# Exploring a nanobody's interface with migration and invasion enhancer 1

The target is migration and invasion enhancer 1 from mosquitoes (Culicidae), and the binder is a nanobody, a single antibody domain with three binding loops, CDR1 to CDR3.

Target sequence: MENIVKNENINVTPQTRVEIEYCNICNSKPQCLELATIIRERIPDAEVVCRSGRRGSFEVQINDTLVHSKLSSLAFPDYEQVVENVRNAKEGRPVQTVAQQPITECVVQ

Starting nanobody: EVQLVESGGGLVQPGGSLTLSCAASGFTSTISIMAWYRQAPGKKRELVAGVFSNQDAFYMDSVKGRFTISRDNAKNSVYLQMNSLRAEDTAVYYCAASDRLRPYKAYWGQGTLVTVSS

In silico complex, binder last:
Amino acid sequence: MENIVKNENINVTPQTRVEIEYCNICNSKPQCLELATIIRERIPDAEVVCRSGRRGSFEVQINDTLVHSKLSSLAFPDYEQVVENVRNAKEGRPVQTVAQQPITECVVQ
Amino acid sequence: EVQLVESGGGLVQPGGSLTLSCAASGFTSTISIMAWYRQAPGKKRELVAGVFSNQDAFYMDSVKGRFTISRDNAKNSVYLQMNSLRAEDTAVYYCAASDRLRPYKAYWGQGTLVTVSS
Repeated sequence: MENIVKNENINVTPQTRVEIEYCNICNSKPQCLELATIIRERIPDAEVVCRSGRRGSFEVQINDTLVHSKLSSLAFPDYEQVVENVRNAKEGRPVQTVAQQPITECVVQ
Repeated sequence: EVQLVESGGGLVQPGGSLTLSCAASGFTSTISIMAWYRQAPGKKRELVAGVFSNQDAFYMDSVKGRFTISRDNAKNSVYLQMNSLRAEDTAVYYCAASDRLRPYKAYWGQGTLVTVSS
């Protein structure tokens, strides 16, 4: 009964899992380790795994939901947006999924 | 104002060849990656090939051995030589580039249509 004083300090979900696929031949391992460090510092009970994978990749999954894809967008993720999605997943809120975007951020002459 | 301008698309027979070109302008710092993506009707956009400023290149598996990406850093231009074209290569091809100083943002061209007939 009285152990409910900080329900947020008792894990609401057992584990938030983040898997990051990176391109080893592209030398993207340091970006993965940097992002993993930031996630662990901000959300210490998150499990973060960096895994070498496809060429050109930097693919971030949170609990098997894809939240960033460099294969789709050419860009590395905004680290703060990734951290916010990890926090949302930990707290049971929806995470922002990656949708294939039409060309809405392109500059064309 | 960043601009990416593609050219070289068109209609080609199966087994044929095309060269796509893309010129980038308006970047104020080094372009980290230049790449080609494609999008077929009803499908998601997919990476075809990319090349770093140091000339290291990478390809999706279905185009390896048929497509060659190359880059001219002096002209900020990227090229895609497409050989042994197949019907499944029909798509709008988009040039894309990323700024070294803003790696979370990519720039895109309007696309150039490649149609591999019959």

The site on the target comprises helical residues Ile25, Cys26 and Lys70 to Ser73, loop residues Arg55, Gly56, Leu74 to Asp78 and Pro102, and strand residues Ile103 and Thr104. Numbering runs sequentially along each chain rather than following an antibody scheme, and replacements are always in the binder.

All structures and binding effects here are computed rather than measured. Each mutant is compared with the parent sequence, meaning the best design up to that point.

## 1. Ser98Glu + Tyr104Asn

Both replacements lie in CDR3. The starting nanobody has no reliable placement on the target, so the old residues have no assignable contacts. Seemingly, this mutant's predicted affinity is far higher, and it becomes the parent sequence.

Glu98 forms a salt bridge with target Lys70 and rests against target Leu74, while Asn104 hydrogen-bonds to the target backbone at Pro77. Either polar contact, or both, may help fix the loop's position.

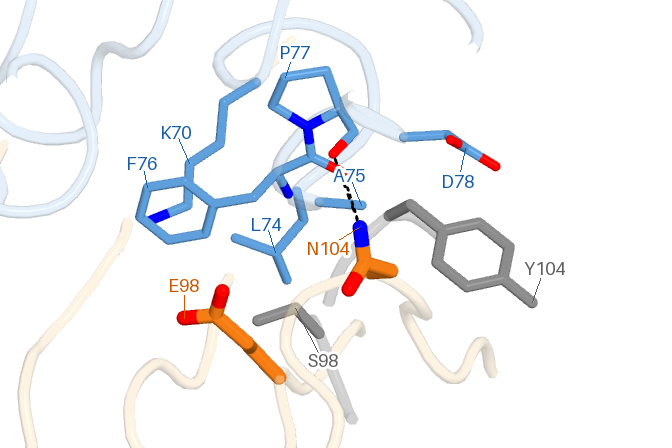
Tyr104Asn + Ser98Glu, with old side chains gray, new ones orange, and target residues, including Lys70, Leu74 and Pro77, blue. Here and below, any dashes link polar atoms that lie close in one sampled model; the description keeps to bonds found in a majority of the models.

## 2. Ala97Val + Asn104Trp

In CDR3, Ala97 grazes target Leu74, and Asn104 bonds to the backbone of target Pro77. Predicted status: affinity roughly retained, and the parent sequence stands.

Val97 still only grazes Leu74. Trp104 gives up the hydrogen bond and brushes target Ala75 and Phe76, so that bond seems dispensable, at least in this combination.

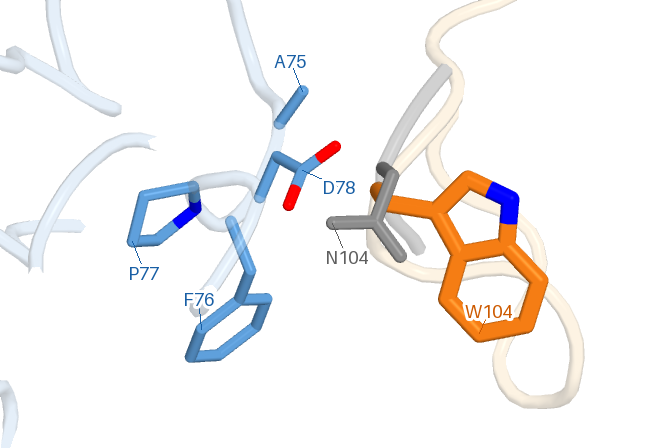
Asn104Trp beside target Ala75, Phe76 and Pro77.

## 3. Phe58Leu + Asn104Asp

Phe58 in CDR2 lies against target Arg55 and Gly56, and Asn104 bonds to target Pro77. This mutant probably binds far worse, according to the prediction.

No dependable pose emerges. Leucine lacks the flat aromatic face, and aspartate's charged side chain cannot donate a hydrogen bond to a backbone carbonyl. Either difference could matter.

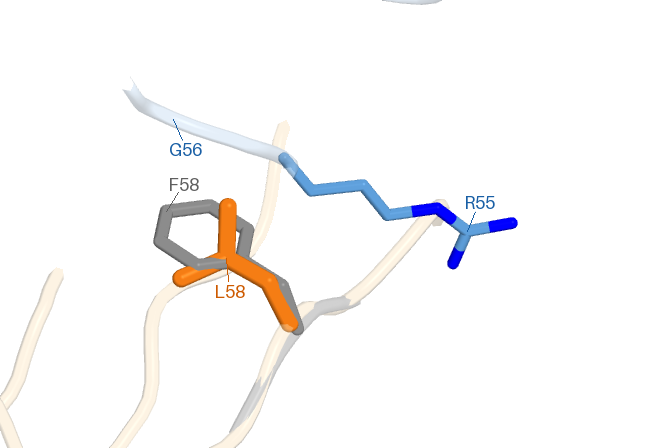
Phe58Leu laid onto the parent's pose, near target Arg55 and Gly56.

## 4. Phe58Glu + Ala106Leu

Phe58 covers target Arg55 and Gly56, while Ala106 in CDR3 sits against target Leu74. With these replacements, the modelled binder appears to hold the target much less tightly.

Its position becomes uncertain. Glutamate might look like a partner for arginine, but it sacrifices the ring's packing surface, and leucine may crowd the space that alanine occupies.

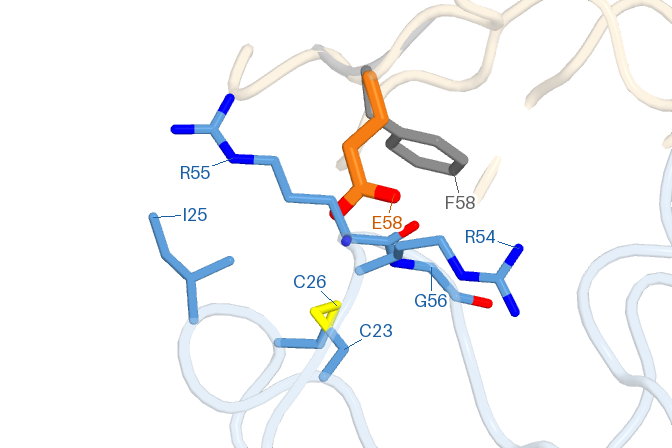
Phe58Glu laid onto the parent's pose, near target Ile25, Cys26, Arg55 and Gly56.

## 5. Ile33Met + Glu98Ala

Ile33 in CDR1 and Glu98 both touch target Leu74, and Glu98 also pairs with target Lys70. So, mutant versus parent sequence: the mutant is predicted to bind more weakly.

Both new residues still meet Leu74, but the salt bridge disappears, the binder shifts, and its Asn104 loses the bond to target Pro77. The missing charge pair is a plausible cause, though methionine may contribute.

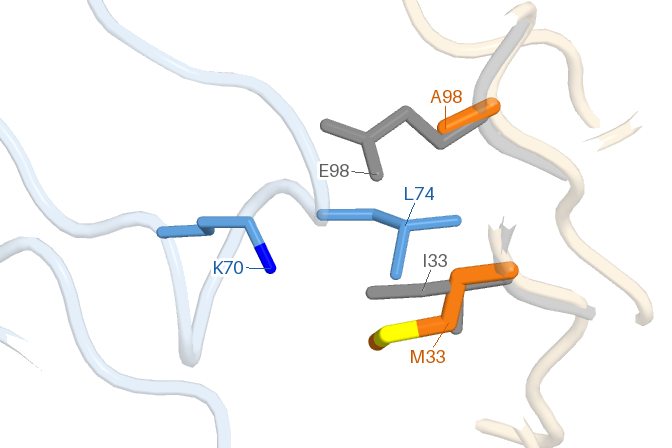
Ile33Met + Glu98Ala near target Lys70 and Leu74, with the parent laid onto the mutant's pose.

## 6. Asn104Tyr + Ala106Asn

Asn104, which bonds to target Pro77, returns to tyrosine, and Ala106, which contacts target Leu74, turns polar. The mutant's computed affinity seems far lower than that of the parent sequence.

The binder cannot be placed reliably. Since tryptophan is tolerated at 104 in mutant 2, bulk there is a poor explanation. An amide beside the target's nonpolar Leu74 may be part of the trouble.

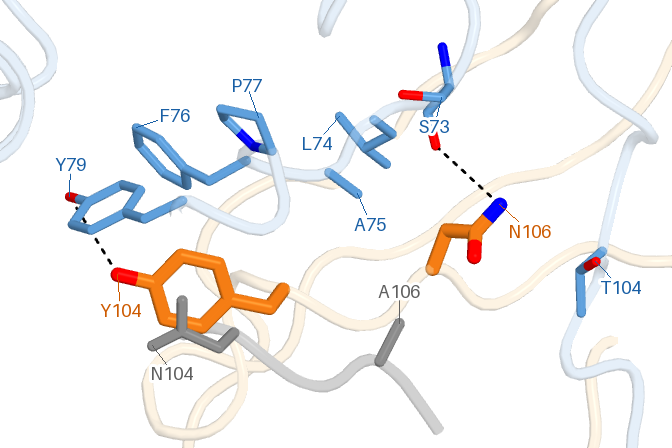
Asn104Tyr + Ala106Asn beside target Leu74, Ala75, Phe76 and Pro77.

## 7. Pro103Val + Ala106Leu

Pro103 in CDR3 nestles against target Phe76, and their backbones share a hydrogen bond. Ala106 touches target Leu74. Predicted status: affinity greatly diminished.

No clear pose remains. Proline's ring may hold the loop in shape for backbone pairing, but Ala106Leu, shared with mutant 4, is equally suspect.

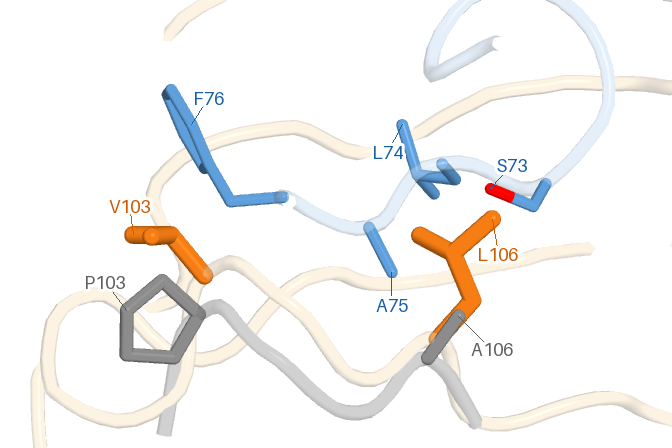
Pro103Val + Ala106Leu laid onto the parent's pose, near target Leu74 and Phe76.

## 8. Ala96Trp + Asn104Leu

Ala96, at the base of CDR3, makes glancing contact with target Leu74, and Asn104 bonds to target Pro77. In the model, this mutant binds much worse, probably.

Its contacts cannot be assigned. Tryptophan may be too large for the loop's base, and leucine's side chain offers no hydrogen bond.

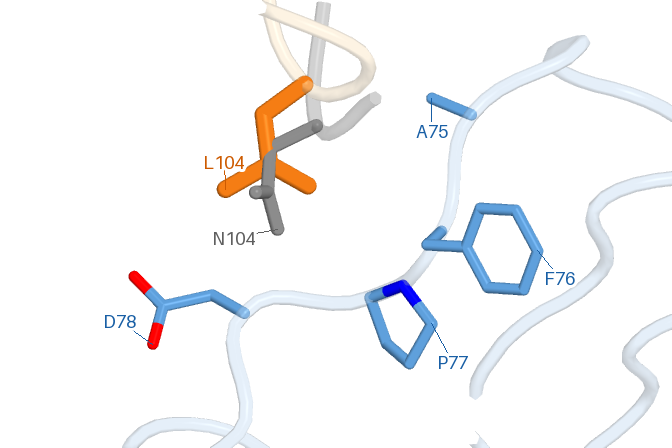
Asn104Leu laid onto the parent's pose, near target Phe76 and Pro77.

## 9. Asn104His + Ala106Pro

Asn104 reaches the target backbone at Pro77, and Ala106 meets target Leu74. With this pair, the binder appears to bind more tightly in the prediction, and the mutant becomes the parent sequence.

His104 hydrogen-bonds to the backbones of target Phe76 and Pro77 and leans on Phe76. Pro106 contacts target Ala75 as well as Leu74. Histidine combines a ring with hydrogen bonding, and proline adds compact, rigid, nonpolar surface, so both could contribute.

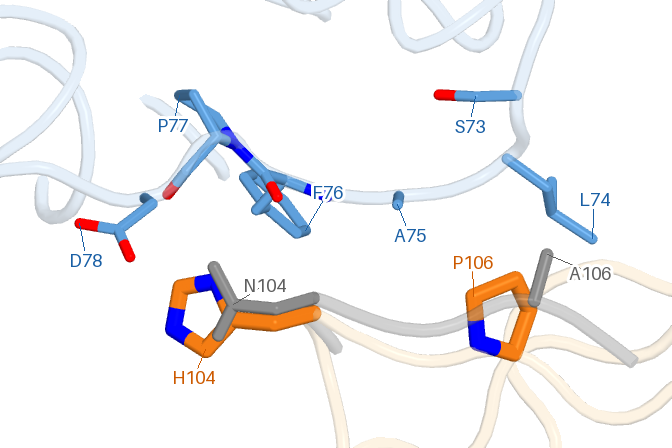
Asn104His + Ala106Pro beside target Leu74, Ala75, Phe76 and Pro77.

## 10. Asp56Trp + Tyr59Phe + Ala97Tyr + Pro106Ile

In CDR2, Asp56 brushes target Ile25 and Arg55, and Tyr59 brushes target Ile103. Ala97 grazes target Leu74, while Pro106 sits on target Leu74 and Ala75. Set against the parent sequence, the mutant is expected to bind far more weakly.

There is no trustworthy pose to inspect. The larger side chains may cause crowding, but no replacement can be singled out.

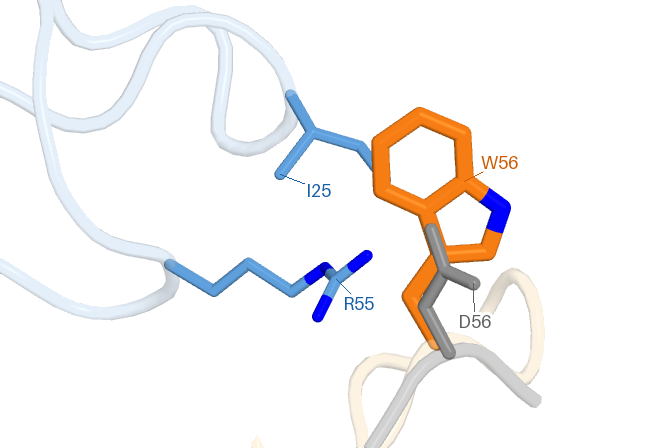
Asp56Trp laid onto the parent's pose, near target Ile25 and Arg55.

## 11. Glu98Tyr + His104Val

Glu98 pairs with target Lys70, and His104 bonds to the target backbone at Phe76 and Pro77. Seemingly, predicted affinity is much lower.

The model finds no convincing placement. Tyrosine lacks the negative charge and valine has no polar side chain, so CDR3 probably forfeits both interactions.

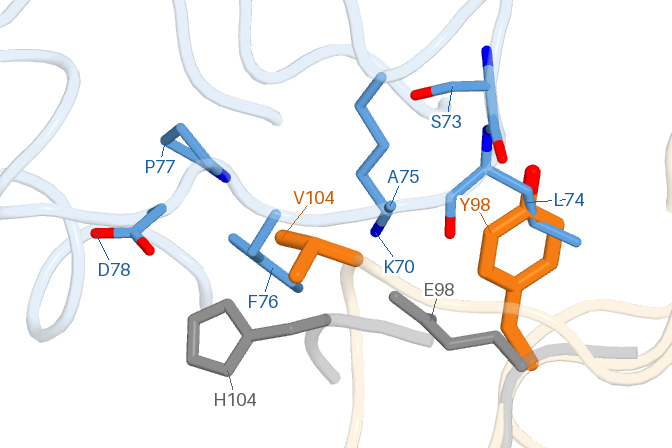
Glu98Tyr + His104Val laid onto the parent's pose, near target Lys70, Phe76 and Pro77.

## 12. Phe58Gly + Glu98Asp

Phe58 rests on target Arg55 and Gly56, and Glu98 contacts target Lys70 and Leu74. Computed status: affinity sharply diminished versus the parent sequence.

The pose is unresolved. Glycine removes the aromatic side chain entirely, while aspartate keeps the charge but shortens its reach. Either could account for the loss.

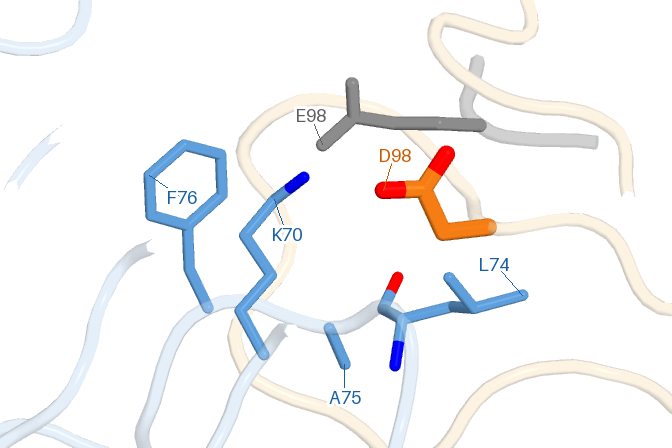
Glu98Asp beside target Lys70 and Leu74.

## 13. Phe52Leu + Gln55Gly + Asp99Ser + His104Asn

Phe52 in CDR2 contacts target Ile25, Cys26 and Arg55. The binder's Gln55 (CDR2) and Asp99 (CDR3) have no consistent partner, and His104 bonds to target Phe76 and Pro77. This mutant probably binds better, by prediction, and becomes the parent sequence.

Leu52 keeps target Ile25 and Cys26 but leaves target Arg55, against which binder Asp56 now settles. Asn104 retains the bonds to both backbone positions, suggesting that histidine's ring is unnecessary. Gly55 and Ser99 might act through loop shape, but the contacts do not identify the source of the gain.

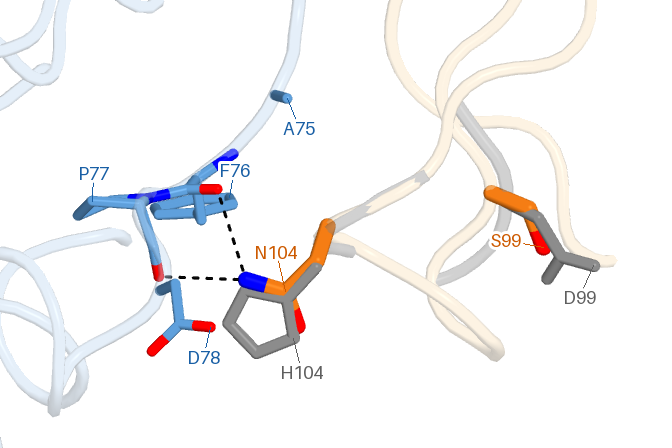
His104Asn + Asp99Ser with target Ala75, Phe76, Pro77 and Asp78.

## 14. Tyr59Phe + Asn104Phe

Tyr59 skims target Ile103, and Asn104 bonds to target Phe76 and Pro77. With both replaced, the modelled binder appears to bind less tightly.

Phe59 has no lasting contact, and Phe104 lies against target Phe76 without the hydrogen bonds. Packing may be an incomplete substitute in this parent, although tryptophan is tolerated in mutant 2 and the change at 59 could also matter.

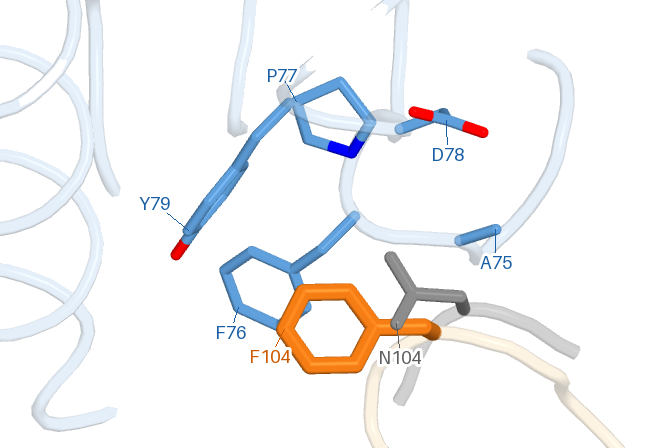
Asn104Phe beside target Phe76, Pro77 and Tyr79.

## 15. Ile33Glu + Phe58Tyr + Tyr59Ile + Asn104Ile

Ile33 touches target Leu74, and Phe58 now spans target Arg55, Gly56 and Leu71. Tyr59 skims target Ile103, and Asn104 bonds to target Phe76 and Pro77. So, mutant versus parent sequence: predicted binding is far weaker.

The binder shifts. Glu33 pairs with target Lys70 while still touching Leu74, Tyr58 covers target Ile25, Cys26, Arg55 and Gly56, and Ile59 grazes that arginine. Ile104 meets target Phe76 without hydrogen bonding.

In the framework, Tyr37 moves its backbone bond from target Leu71 to Lys70, and Leu47 moves from target Ile103 to Gly56. Target Arg55 gains binder Met60 but loses Asp56. The new contacts, salt bridge included, apparently fail to make up for the disturbed arrangement.

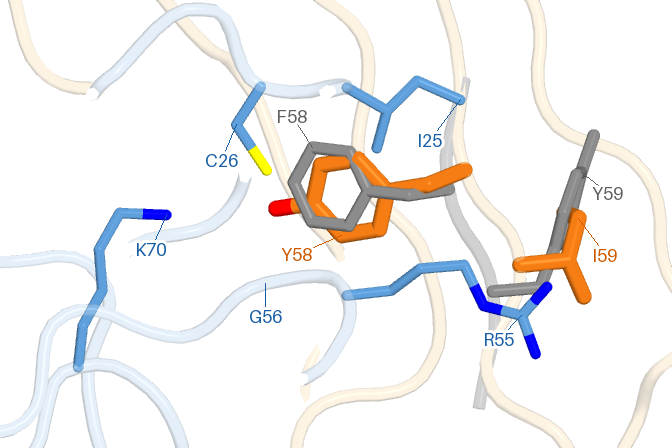
Phe58Tyr + Tyr59Ile near target Ile25, Cys26, Arg55 and Gly56, with the parent laid onto the mutant's pose.

## 16. Leu52Tyr + Tyr59Phe

Leu52 sits against target Ile25 and Cys26, and Tyr59 lightly touches target Ile103. The mutant's computed affinity seems far lower.

Tyr52 keeps target Cys26 and bonds to the backbone of target Gly56, but leaves Ile25. Phe59 reaches target Cys106 and Val108, while binder Phe58 loses target Leu71. The lost nonpolar packing may outweigh the additions, though the contacts hardly explain so large a drop.

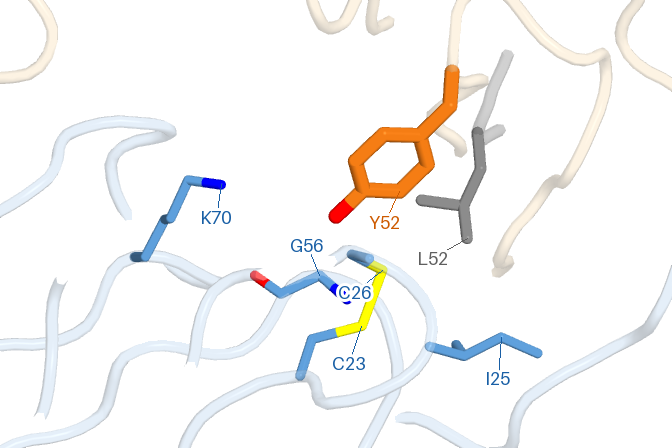
Leu52Tyr beside target Ile25, Cys26 and Gly56.

## 17. Asn54Tyr + Gly55Ala

In CDR2, Asn54 just reaches target Ile25, and Gly55 has no regular target contact. Predicted status: affinity greatly diminished.

No reliable pose is found. Tyrosine may crowd the interface edge, or alanine may disfavor a turn that glycine allows.

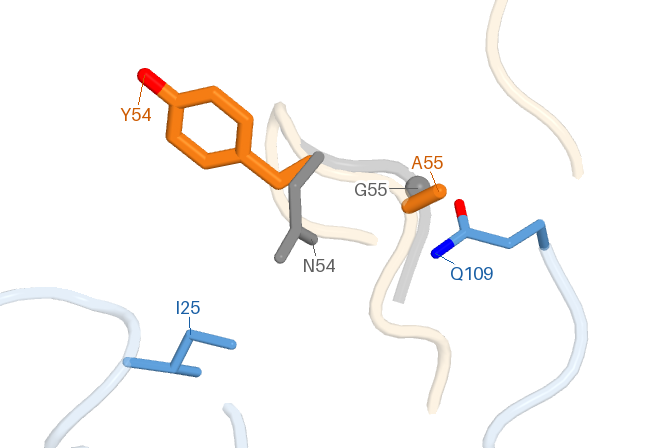
Asn54Tyr + Gly55Ala laid onto the parent's pose, near target Ile25 and Gln109.

## What the target wants from a binder

The best design is mutant 13, predicted to bind far better than the start. It carries Phe52Leu + Gln55Gly + Ser98Glu + Asp99Ser + Tyr104Asn + Ala106Pro.

Final nanobody: EVQLVESGGGLVQPGGSLTLSCAASGFTSTISIMAWYRQAPGKKRELVAGVLSNGDAFYMDSVKGRFTISRDNAKNSVYLQMNSLRAEDTAVYYCAAESRLRPNKPYWGQGTLVTVSS

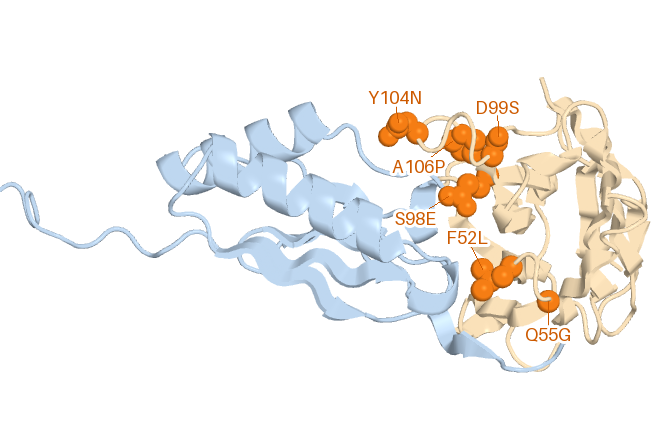
The final complex, with the target pale blue, the binder pale orange, and side chains that differ from the start as orange spheres.

The predictions favor a CDR3 that matches the target stretch from Lys70 to Pro77. Binder Glu98 supplies the charge for target Lys70, Pro103 pairs backbones with target Phe76, and asparagine or histidine at 104 hydrogen-bonds to the target backbone. Nonpolar Ile33 and a compact residue at 106, proline in the best design, cover target Leu74.

In CDR2, the favored arrangement has aliphatic Leu52 on target Ile25 and Cys26, and aromatic Phe58 across target Arg55, Gly56 and Leu71. Binder Asp56 and the backbone of Ala57 also engage that arginine. The framework contributes through residues never varied here: Tyr37 bonds to the backbones of target Leu71 and Leu74, Leu47 contacts target Ile103, and Asp61 bonds to target Thr104.

The predictions disfavor combinations that replace binder Phe58, Tyr59, Glu98 or Pro103, put leucine, isoleucine or asparagine at 106, or introduce tyrosine or tryptophan at 52, 54, 56, 96 or 97. Because every mutant carries several replacements, these preferences are inferences from combinations. Overall, the predictions favor keeping the charge pair, backbone hydrogen bonds and compact packing together over adding bulk to reach new contacts.